Designing a minibinder against a Eubacterium ANTAR domain-containing protein

The target is an ANTAR domain-containing protein from Eubacterium, or possibly one domain of it. Its binding site consists of a short strand, the adjoining loops and the helices on either side.

Target sequence: MNDVNVFIAFSKKETALAIAKMVISSGYRVASVSTNIVDTIHNVSYYKDGVIICDCGKNGAYLKEAIYDLSDSFSVVVIGNREQLAGYSGDRIFKLAVPLKKNDLMCSLDMLSTVESSYMPTINSKNDDELKMIDRAKRVLIDVYSMTESQAHRYMQKKSMDTGRKMADIARIIIET

Starting binder, 67 residues: NPDEENLTFKSLFYRDEILYVTFENTKTGEEITREFPVPEEELPPFDFSLLEYLLKKEQEKEAAANQ

The two are predicted to dock like this:
Amino acid sequence: MNDVNVFIAFSKKETALAIAKMVISSGYRVASVSTNIVDTIHNVSYYKDGVIICDCGKNGAYLKEAIYDLSDSFSVVVIGNREQLAGYSGDRIFKLAVPLKKNDLMCSLDMLSTVESSYMPTINSKNDDELKMIDRAKRVLIDVYSMTESQAHRYMQKKSMDTGRKMADIARIIIET
Amino acid sequence: NPDEENLTFKSLFYRDEILYVTFENTKTGEEITREFPVPEEELPPFDFSLLEYLLKKEQEKEAAANQ
């Protein structure tokens, strides 16, 4: 069971409920579903951490300003088309393009699940082919999924720890998908 | 039927073993919030069918009140 609490804010109620269904079916807890980001910001104040998933437009515009008032423990996933997403940046803001694929959302949520960074070990690979594969997988996460290098590194470490697989095996899966 | 229902879903929020479901009356702008006690062990994982059920029940209640 994943412990991250997810807060969903989409202007269209049908979309908000569809995102909630996708998140729940992936094993995450949904603490809030709202059509208005202002309601969502109020709701997150009762929690210590979590992930906010929202559309662009009024919700996204409000969140650009409001994110600095939120605890550093909250992260944001904004969903929209490429033109809309171009206006978003920051280490706490993750971008997902429409049409939304379930795997892309799961990748973002997996990375944003809480894991102590001091607990994640640095891998030591004695095999140059494994290091090359790991570097290529990081580039895919950066170039295709709009992660920073530290986000990509953390994602792979968390996935390796959660699955018991070596970093090279995680890298192979990322490259081949 | 959304055209016969003046209520539309606005928000769902869970805190302290209470599920808050808010609807908005599209003609008046009034918000209606209903509270459901839901123990945490019964909620996770949050079930999409529960959300659909609650929305449908509130729409049916509004429709019946207008007959």
């Amino acid at each position: 069971m994943n412990d991250v609490n997810v807060f969903i804010a989409f202007s269209k109620k049908e979309t908000a409920l569809a995102i909630a269904k996708m998140v729940i079916s992936s094993g995450y807890r949904v603490a809030s579903v709202s059509t208005n980001i202002v309601d969502t910001i109020h709701n997150v104040s009762y929690y210590k951490d979590g992930v906010i998933i929202c559309d662009c437009g009024k919700n996204g515009a409000y969140l650009k300003e409001a994110i600095y008032d939120l605890s550093d423990s909250f992260s944001v996933v904004v969903i929209g088309n490429r033109e809309q997403l171009a206006g978003y940046s920051g280490d706490r803001i993750f971008k997902l393009a429409v049409p939304l694929k379930k795997n892309d959302l799961m990748c973002s949520l997996d990375m944003l699940s809480t894991v102590e960074s001091s607990y994640m070990p640095t891998i030591n690979s004695k095999n140059d082919d494994e290091l090359k594969m790991i570097d290529r997988a990081k580039r895919v996460l950066i170039d295709v999924y709009s992660m920073t290098e530290s986000q990509a590194h953390r994602y792979m470490q968390k996935k390796s720890m959660d699955t018991g697989r070596k970093m090279a095996d995680i890298a192979r899966i990322i490259i081949e998908t | 039927n959304p055209d016969e229902e003046n209520l539309t879903f606005k928000s769902l929020f869970y805190r302290d073993e209470i599920l808050y479901v808010t609807f908005e009356n599209t003609k008046t702008g009034e918000e209606i919030t209903r509270e459901f006690p839901v123990p945490e062990e019964e909620l996770p994982p949050f079930d999409f069918s529960l959300l659909e059920y609650l929305l449908k029940k509130e729409q049916e209640k509004e429709a019946a009140a207008n007959q």

The binder's first strand pairs with the target's backbone from Ala31 to Thr35, while its second helix lies against target Leu17, Lys21 and Ile24. All structures and effects described here come from computer modelling of the interface, not from measurement. Each candidate makes replacements in the parent, the best binder so far, and is compared with it.

Glu40, in the binder's second helix, forms a salt bridge with Arg29 in a target loop. What does Glu40Leu do?

Prediction: The candidate ranks worse and is set aside. It cannot be placed reliably on the target, so its contacts are unknown. Leucine has no charge to offer arginine, making loss of the salt bridge the likely cause.

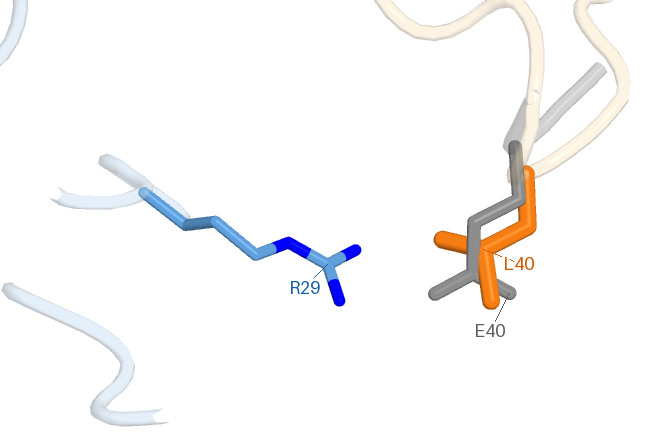
Glu40Leu is overlaid on the parent's pose near target Arg29, with the old side chain gray, the new one orange and the target residue blue. Dashes in these pictures mark polar contacts in a single prediction; the text goes by what most predictions agree on, which may be fewer bonds.

On the binder strand, Lys10 and Tyr14 pair with the backbone of target Thr35 and Ala31, and Phe13 rests against target Asn43, Tyr46 and Tyr47. Binder Phe46 meets target Ile24. How does Lys10Glu/Phe13His/Tyr14Asn/Phe46Tyr fare?

Prediction: These replacements are predicted to impair binding, and the parent stays. No dependable pose emerges. Glutamate may be repelled by nearby target Asp39, and histidine offers less nonpolar surface than phenylalanine, but neither effect is isolated.

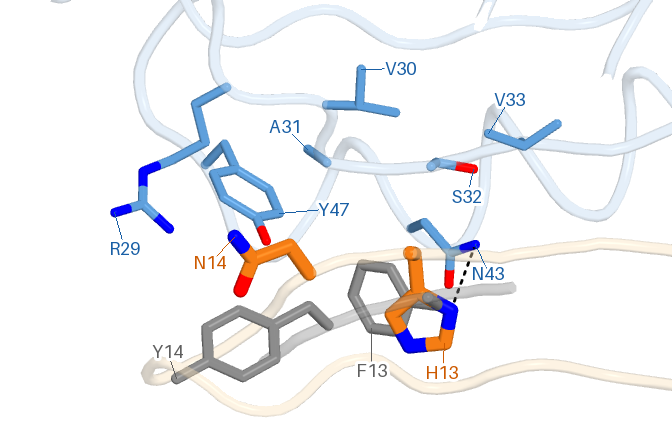
Phe13His and Tyr14Asn are shown with target Arg29 to Val33, Asn43 and Tyr47.

Binder Ser11 sits against target Ser34, and binder Leu51 grazes target Leu17. What happens when both change alongside Phe13 and Glu40, in Ser11His/Phe13Ile/Glu40Tyr/Leu51Ile?

Prediction: This candidate ranks worse and is dropped, with its position on the target uncertain. It gives up the ring beside the target's tyrosines and the charge facing target Arg29, and either loss could contribute.

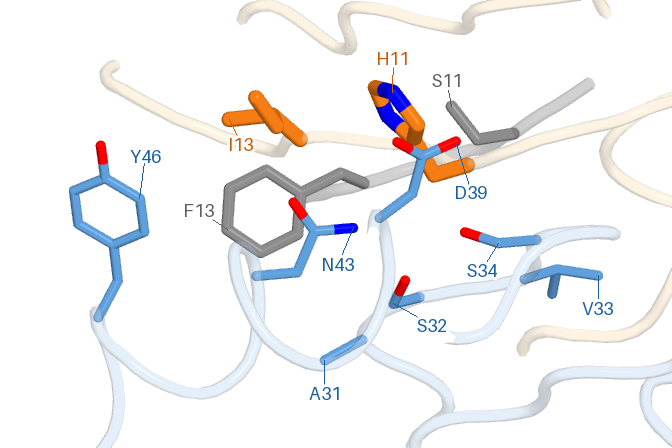
Phe13Ile and Ser11His are overlaid on the parent's pose near target Ser34, Asp39, Asn43 and Tyr46.

Binder Leu12 pairs with the backbone of target Val33, as Lys10 does with target Thr35. What follows from Lys10Arg/Leu12His/Glu40Ala/Phe46Val, which also alters the partners of target Arg29 and Ile24?

Prediction: The set is predicted to diminish binding and is not kept. Its contacts are too uncertain to read. Plausible costs include a polar histidine beside target Val33 and the missing negative charge at binder position 40.

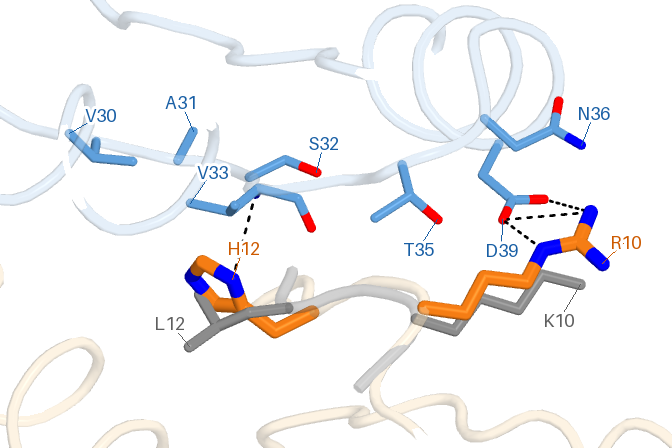
Leu12His and Lys10Arg appear beside target Val33, Thr35 and Asp39.

Binder Leu55, in the second helix, has no consistent target partner. How does Phe13Tyr/Glu40Ile/Phe46Trp/Leu55Phe compare, with its larger rings in place of those touching target Tyr46 and Ile24?

Prediction: It ranks worse, so the starting design remains the parent. No trustworthy pose is available. The rings may crowd the site, though removing Glu40, already unfavorable alone, could be explanation enough.

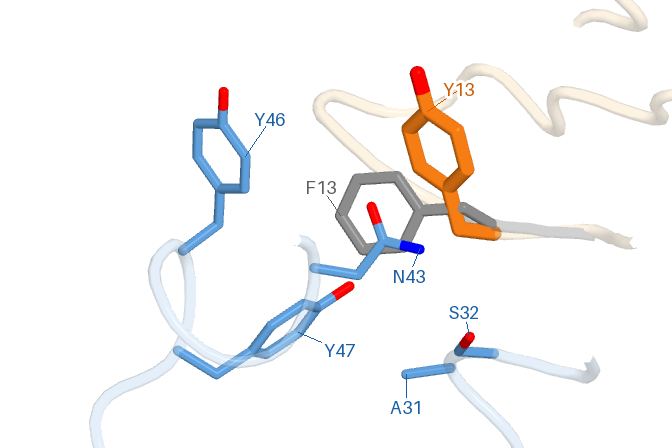
Phe13Tyr is shown among target Asn43, Tyr46 and Tyr47.

Binder Thr8 hydrogen-bonds to target Lys13, and binder Lys10 pairs with target Thr35. In the binder helix, Phe48 leans on target Leu17 and Lys21, while Glu52 has no regular partner. What does Thr8Ser/Lys10Arg/Phe48Ile/Glu52Asp do?

Prediction: It is predicted to improve binding and becomes the parent. Arg10 keeps the backbone pairing and adds a salt bridge to target Asp39, Asp52 forms one with target Lys13, and Ile48 settles against target Lys13 and Leu17. Binder Phe9 gains a backbone hydrogen bond to target Thr35. Together these gains may outweigh the lost bond at position 8 and the approach of binder Glu31 to the like-charged target Asp39, but no single replacement can take the credit.

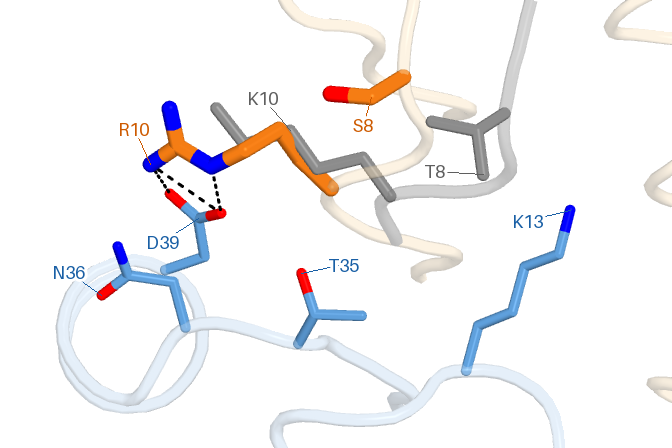
Lys10Arg and Thr8Ser are drawn with target Lys13, Thr35 and Asp39.

Glu58, farther along the binder helix, makes no lasting contact with the target. What is the effect of Glu58Ile?

Prediction: The candidate ranks far better and is carried forward. The contacts do not explain this: Ile58 has no steady partner in this model either, and binder Tyr14 loses a backbone hydrogen bond to target Tyr47. Removing a negative charge may ease the helix's approach to target Glu14.

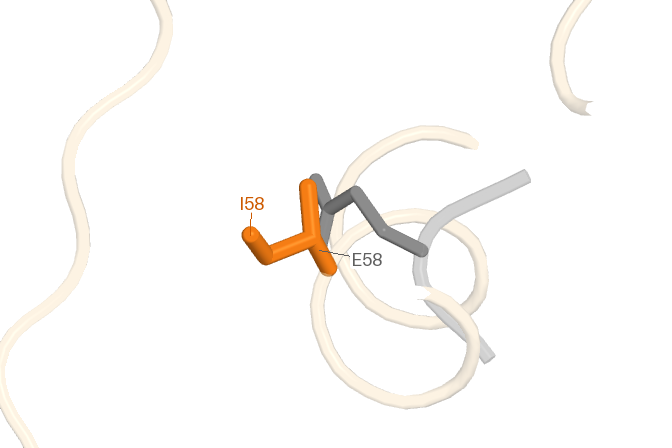
Glu58Ile is shown with no target residue near enough to draw.

Asp47, in the binder helix, only brushes target Leu17. How does Asp47Gln fare?

Prediction: This replacement is predicted to boost binding and joins the parent. Gln47 lies against target Ile24 and hydrogen-bonds to the backbone of target Val30, probably because its longer, neutral side chain can donate a bond that aspartate cannot. The binder also shifts, bringing its Ser8 to target Lys13 and its Phe9 to target Leu17, while giving up hydrogen bonds from Phe9 and Ser11.

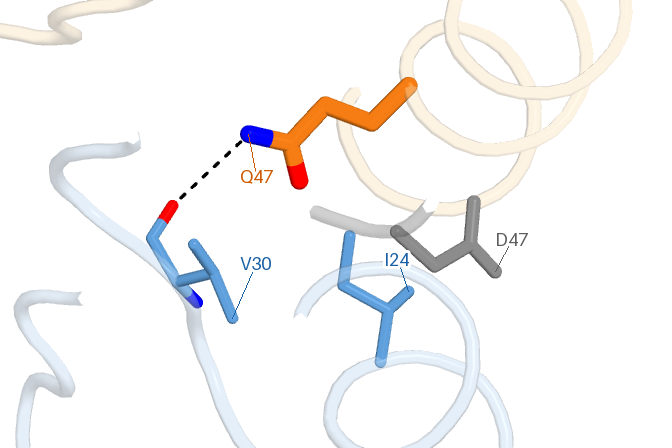
Asp47Gln appears beside target Ile24 and Val30, with the earlier binder overlaid on the new pose.

In this parent, binder Ile58 now rests on target Lys13 and Glu14, and binder Leu43 skims target Val30. Binder Ser11 touches target Ser34, and Phe13 meets target Asn43, Tyr46 and Tyr47. What comes of Ser11Asn/Phe13Leu/Leu43Tyr/Ile58Ser?

Prediction: It ranks far worse and is discarded. Hydrogen bonds form from Asn11 to target Ser34 and Asn43, from Tyr43 to target Val30, and from Ser58 to target Glu14. However, Leu13 misses target Tyr47, and binder Ile48 and Leu51 lose touch with target Lys21 and Leu17, respectively. The new polar bonds, which compete with water, apparently fail to repay the lost packing.

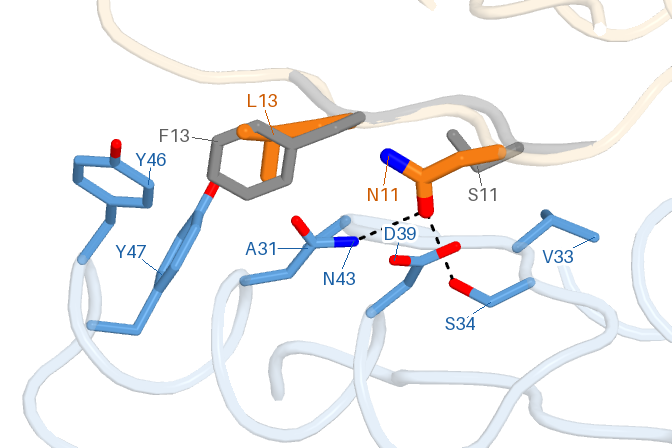
Phe13Leu and Ser11Asn are shown with target Ser34, Asn43, Tyr46 and Tyr47.

Binder Leu51 nestles among Leu17, Ala20 and Lys21 on the target helix. What does Leu51Trp do?

Prediction: It is predicted to impair binding severely, so leucine stays. Tryptophan reaches farther, to target Ile24, Val30 and Val33, but neither it nor binder Ile48 retains contact with target Lys21. The bulky ring probably disturbs how the helices fit together, despite its wider reach.

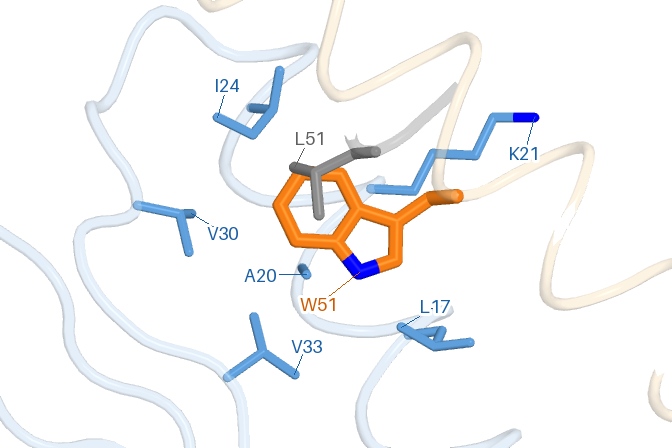
Leu51Trp is drawn among target Leu17, Ala20, Lys21, Ile24, Val30 and Val33.

Pro39 lies in a binder loop with no regular target contact. How does Pro39Arg compare?

Prediction: The ranking is about the same, and proline is retained. Arginine finds no stable partner either, which suggests that this position contributes little to the interface.

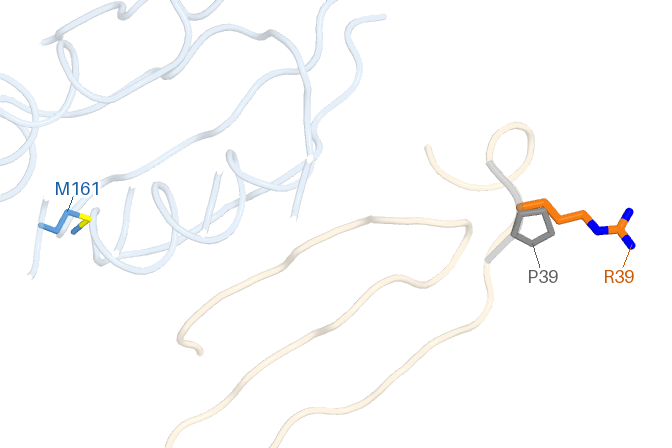
Pro39Arg is shown with target Met161.

Binder Arg10 pairs with the backbone of target Thr35 and forms a salt bridge with target Asp39. What happens with Arg10Lys?

Prediction: Predicted binding is essentially unchanged, and the parent keeps arginine. Lysine preserves the backbone pairing but loses the salt bridge, so that bridge appears dispensable in this parent.

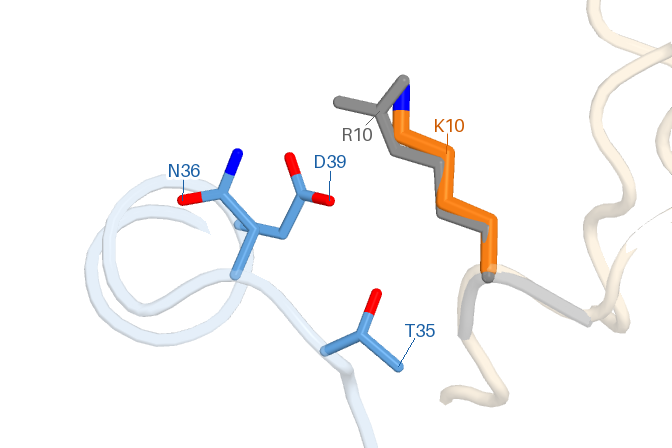
Arg10Lys appears next to target Thr35, Asn36 and Asp39.

Binder Tyr14 bonds through its backbone to target Ala31 and Tyr47. In the binder helix, Gln47 engages target Ile24 and Val30, Asp52 now pairs with target Lys21, and Glu41 has no steady partner. How does Tyr14His/Glu41Asp/Gln47Asn/Asp52Ala fare?

Prediction: The candidate ranks far worse and is not adopted. His14 keeps the pairing with target Ala31, but Asn47 only grazes target Leu17, and Ala52 cannot form a salt bridge. The pose shifts, and binder Phe9 leaves target Leu17 and Val33. Shortening the side chains at 47 and 52 plausibly loosens the helix, though their effects cannot be separated from the rest.

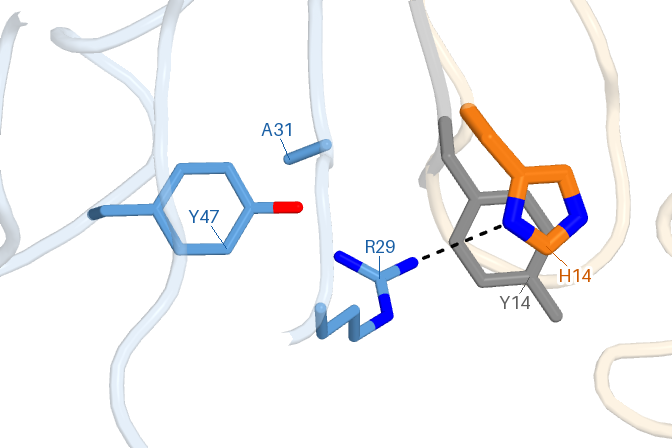
Tyr14His is shown with target Arg29, Ala31 and Tyr47.

Binder Leu55 now lies against Glu14 and Leu17 of the target helix. What is the effect of Leu55Tyr?

Prediction: It ranks about level with the parent, which stands. Tyrosine touches the same residues, while binder Asp52 takes over from Ile48 in packing against target Lys21. There seems to be room for a ring here, but no reward for it.

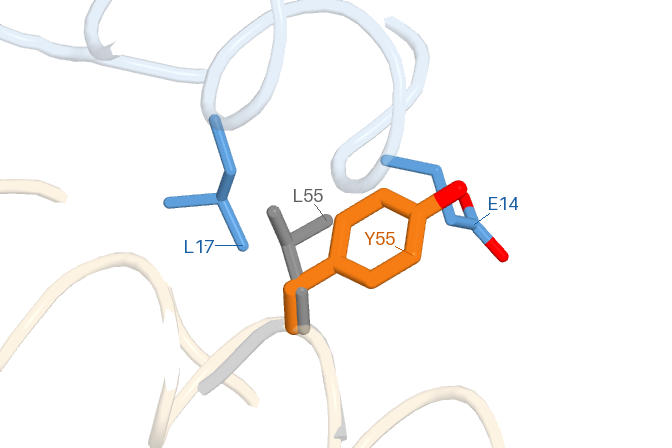
Leu55Tyr appears beside target Glu14 and Leu17, with the parent overlaid on the new pose.

Along the binder strand, Phe9 contacts target Leu17, Val33 and Thr35, Leu12 covers target Val33, and Phe13 meets target Asn43, Tyr46 and Tyr47. Binder Glu41 remains unengaged. What does Phe9Leu/Leu12Val/Phe13Ile/Glu41Ser do?

Prediction: The combination is predicted to diminish binding and is left behind. Leu9 keeps only target Leu17, Val12 keeps only its backbone pairing, and Ile13 touches target Ser32 instead of the tyrosines. Binder Leu51 and Leu54 also slip off target Leu17. The smaller side chains probably leave too much of the site uncovered.

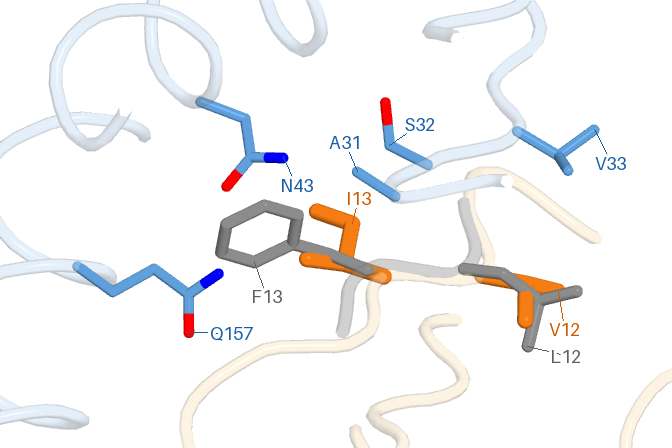
Phe13Ile and Leu12Val are shown near target Ser32, Val33 and Asn43, with the parent overlaid on the new pose.

Binder Leu51 contacts target Leu17, Ala20 and Lys21. How does Leu51Val compare with the parent?

Prediction: Little changes in predicted binding, and leucine remains. Valine touches only target Leu17. Set beside the tryptophan result, this suggests that the position tolerates a smaller nonpolar side chain more readily than a much larger one.

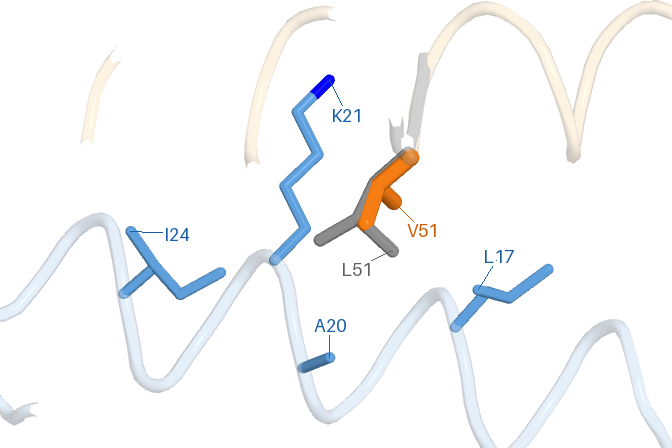
Leu51Val is drawn with target Leu17, Ala20, Lys21 and Ile24.

The best design overall carries Thr8Ser/Lys10Arg/Asp47Gln/Phe48Ile/Glu52Asp/Glu58Ile. It ranks far better than the start, and its interface is predicted with confidence.

Final binder: NPDEENLSFRSLFYRDEILYVTFENTKTGEEITREFPVPEEELPPFQISLLDYLLKKIQEKEAAANQ

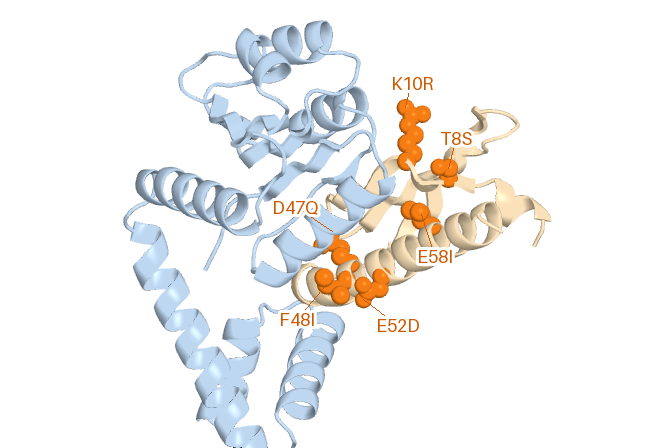
The final complex shows the target in pale blue and the binder in pale orange, with side chains that differ from the start as orange spheres.

The predictions favor a binder strand whose positions 10, 12 and 14 pair with the backbone of target Thr35, Val33 and Ala31. Large nonpolar side chains appear to support it: Phe9 and Leu12 over target Val33, and Phe13 against target Tyr46 and Tyr47, although the evidence comes from combined replacements. Either arginine or lysine serves at binder position 10.

On the binder helix, the predictions favor glutamate at 40 for target Arg29, glutamine at 47 for target Ile24 and Val30, and isoleucine over glutamate at 58, near target Lys13 and Glu14. Medium-sized nonpolar residues at 48, 51, 54 and 55 cover the target helix from Glu14 to Ile24, with binder Asp52 pairing with target Lys21. The changes to avoid are removing the charge at 40, putting a side chain as bulky as tryptophan at 51 and, less certainly, shrinking the strand's nonpolar residues or trading packing for extra hydrogen bonds.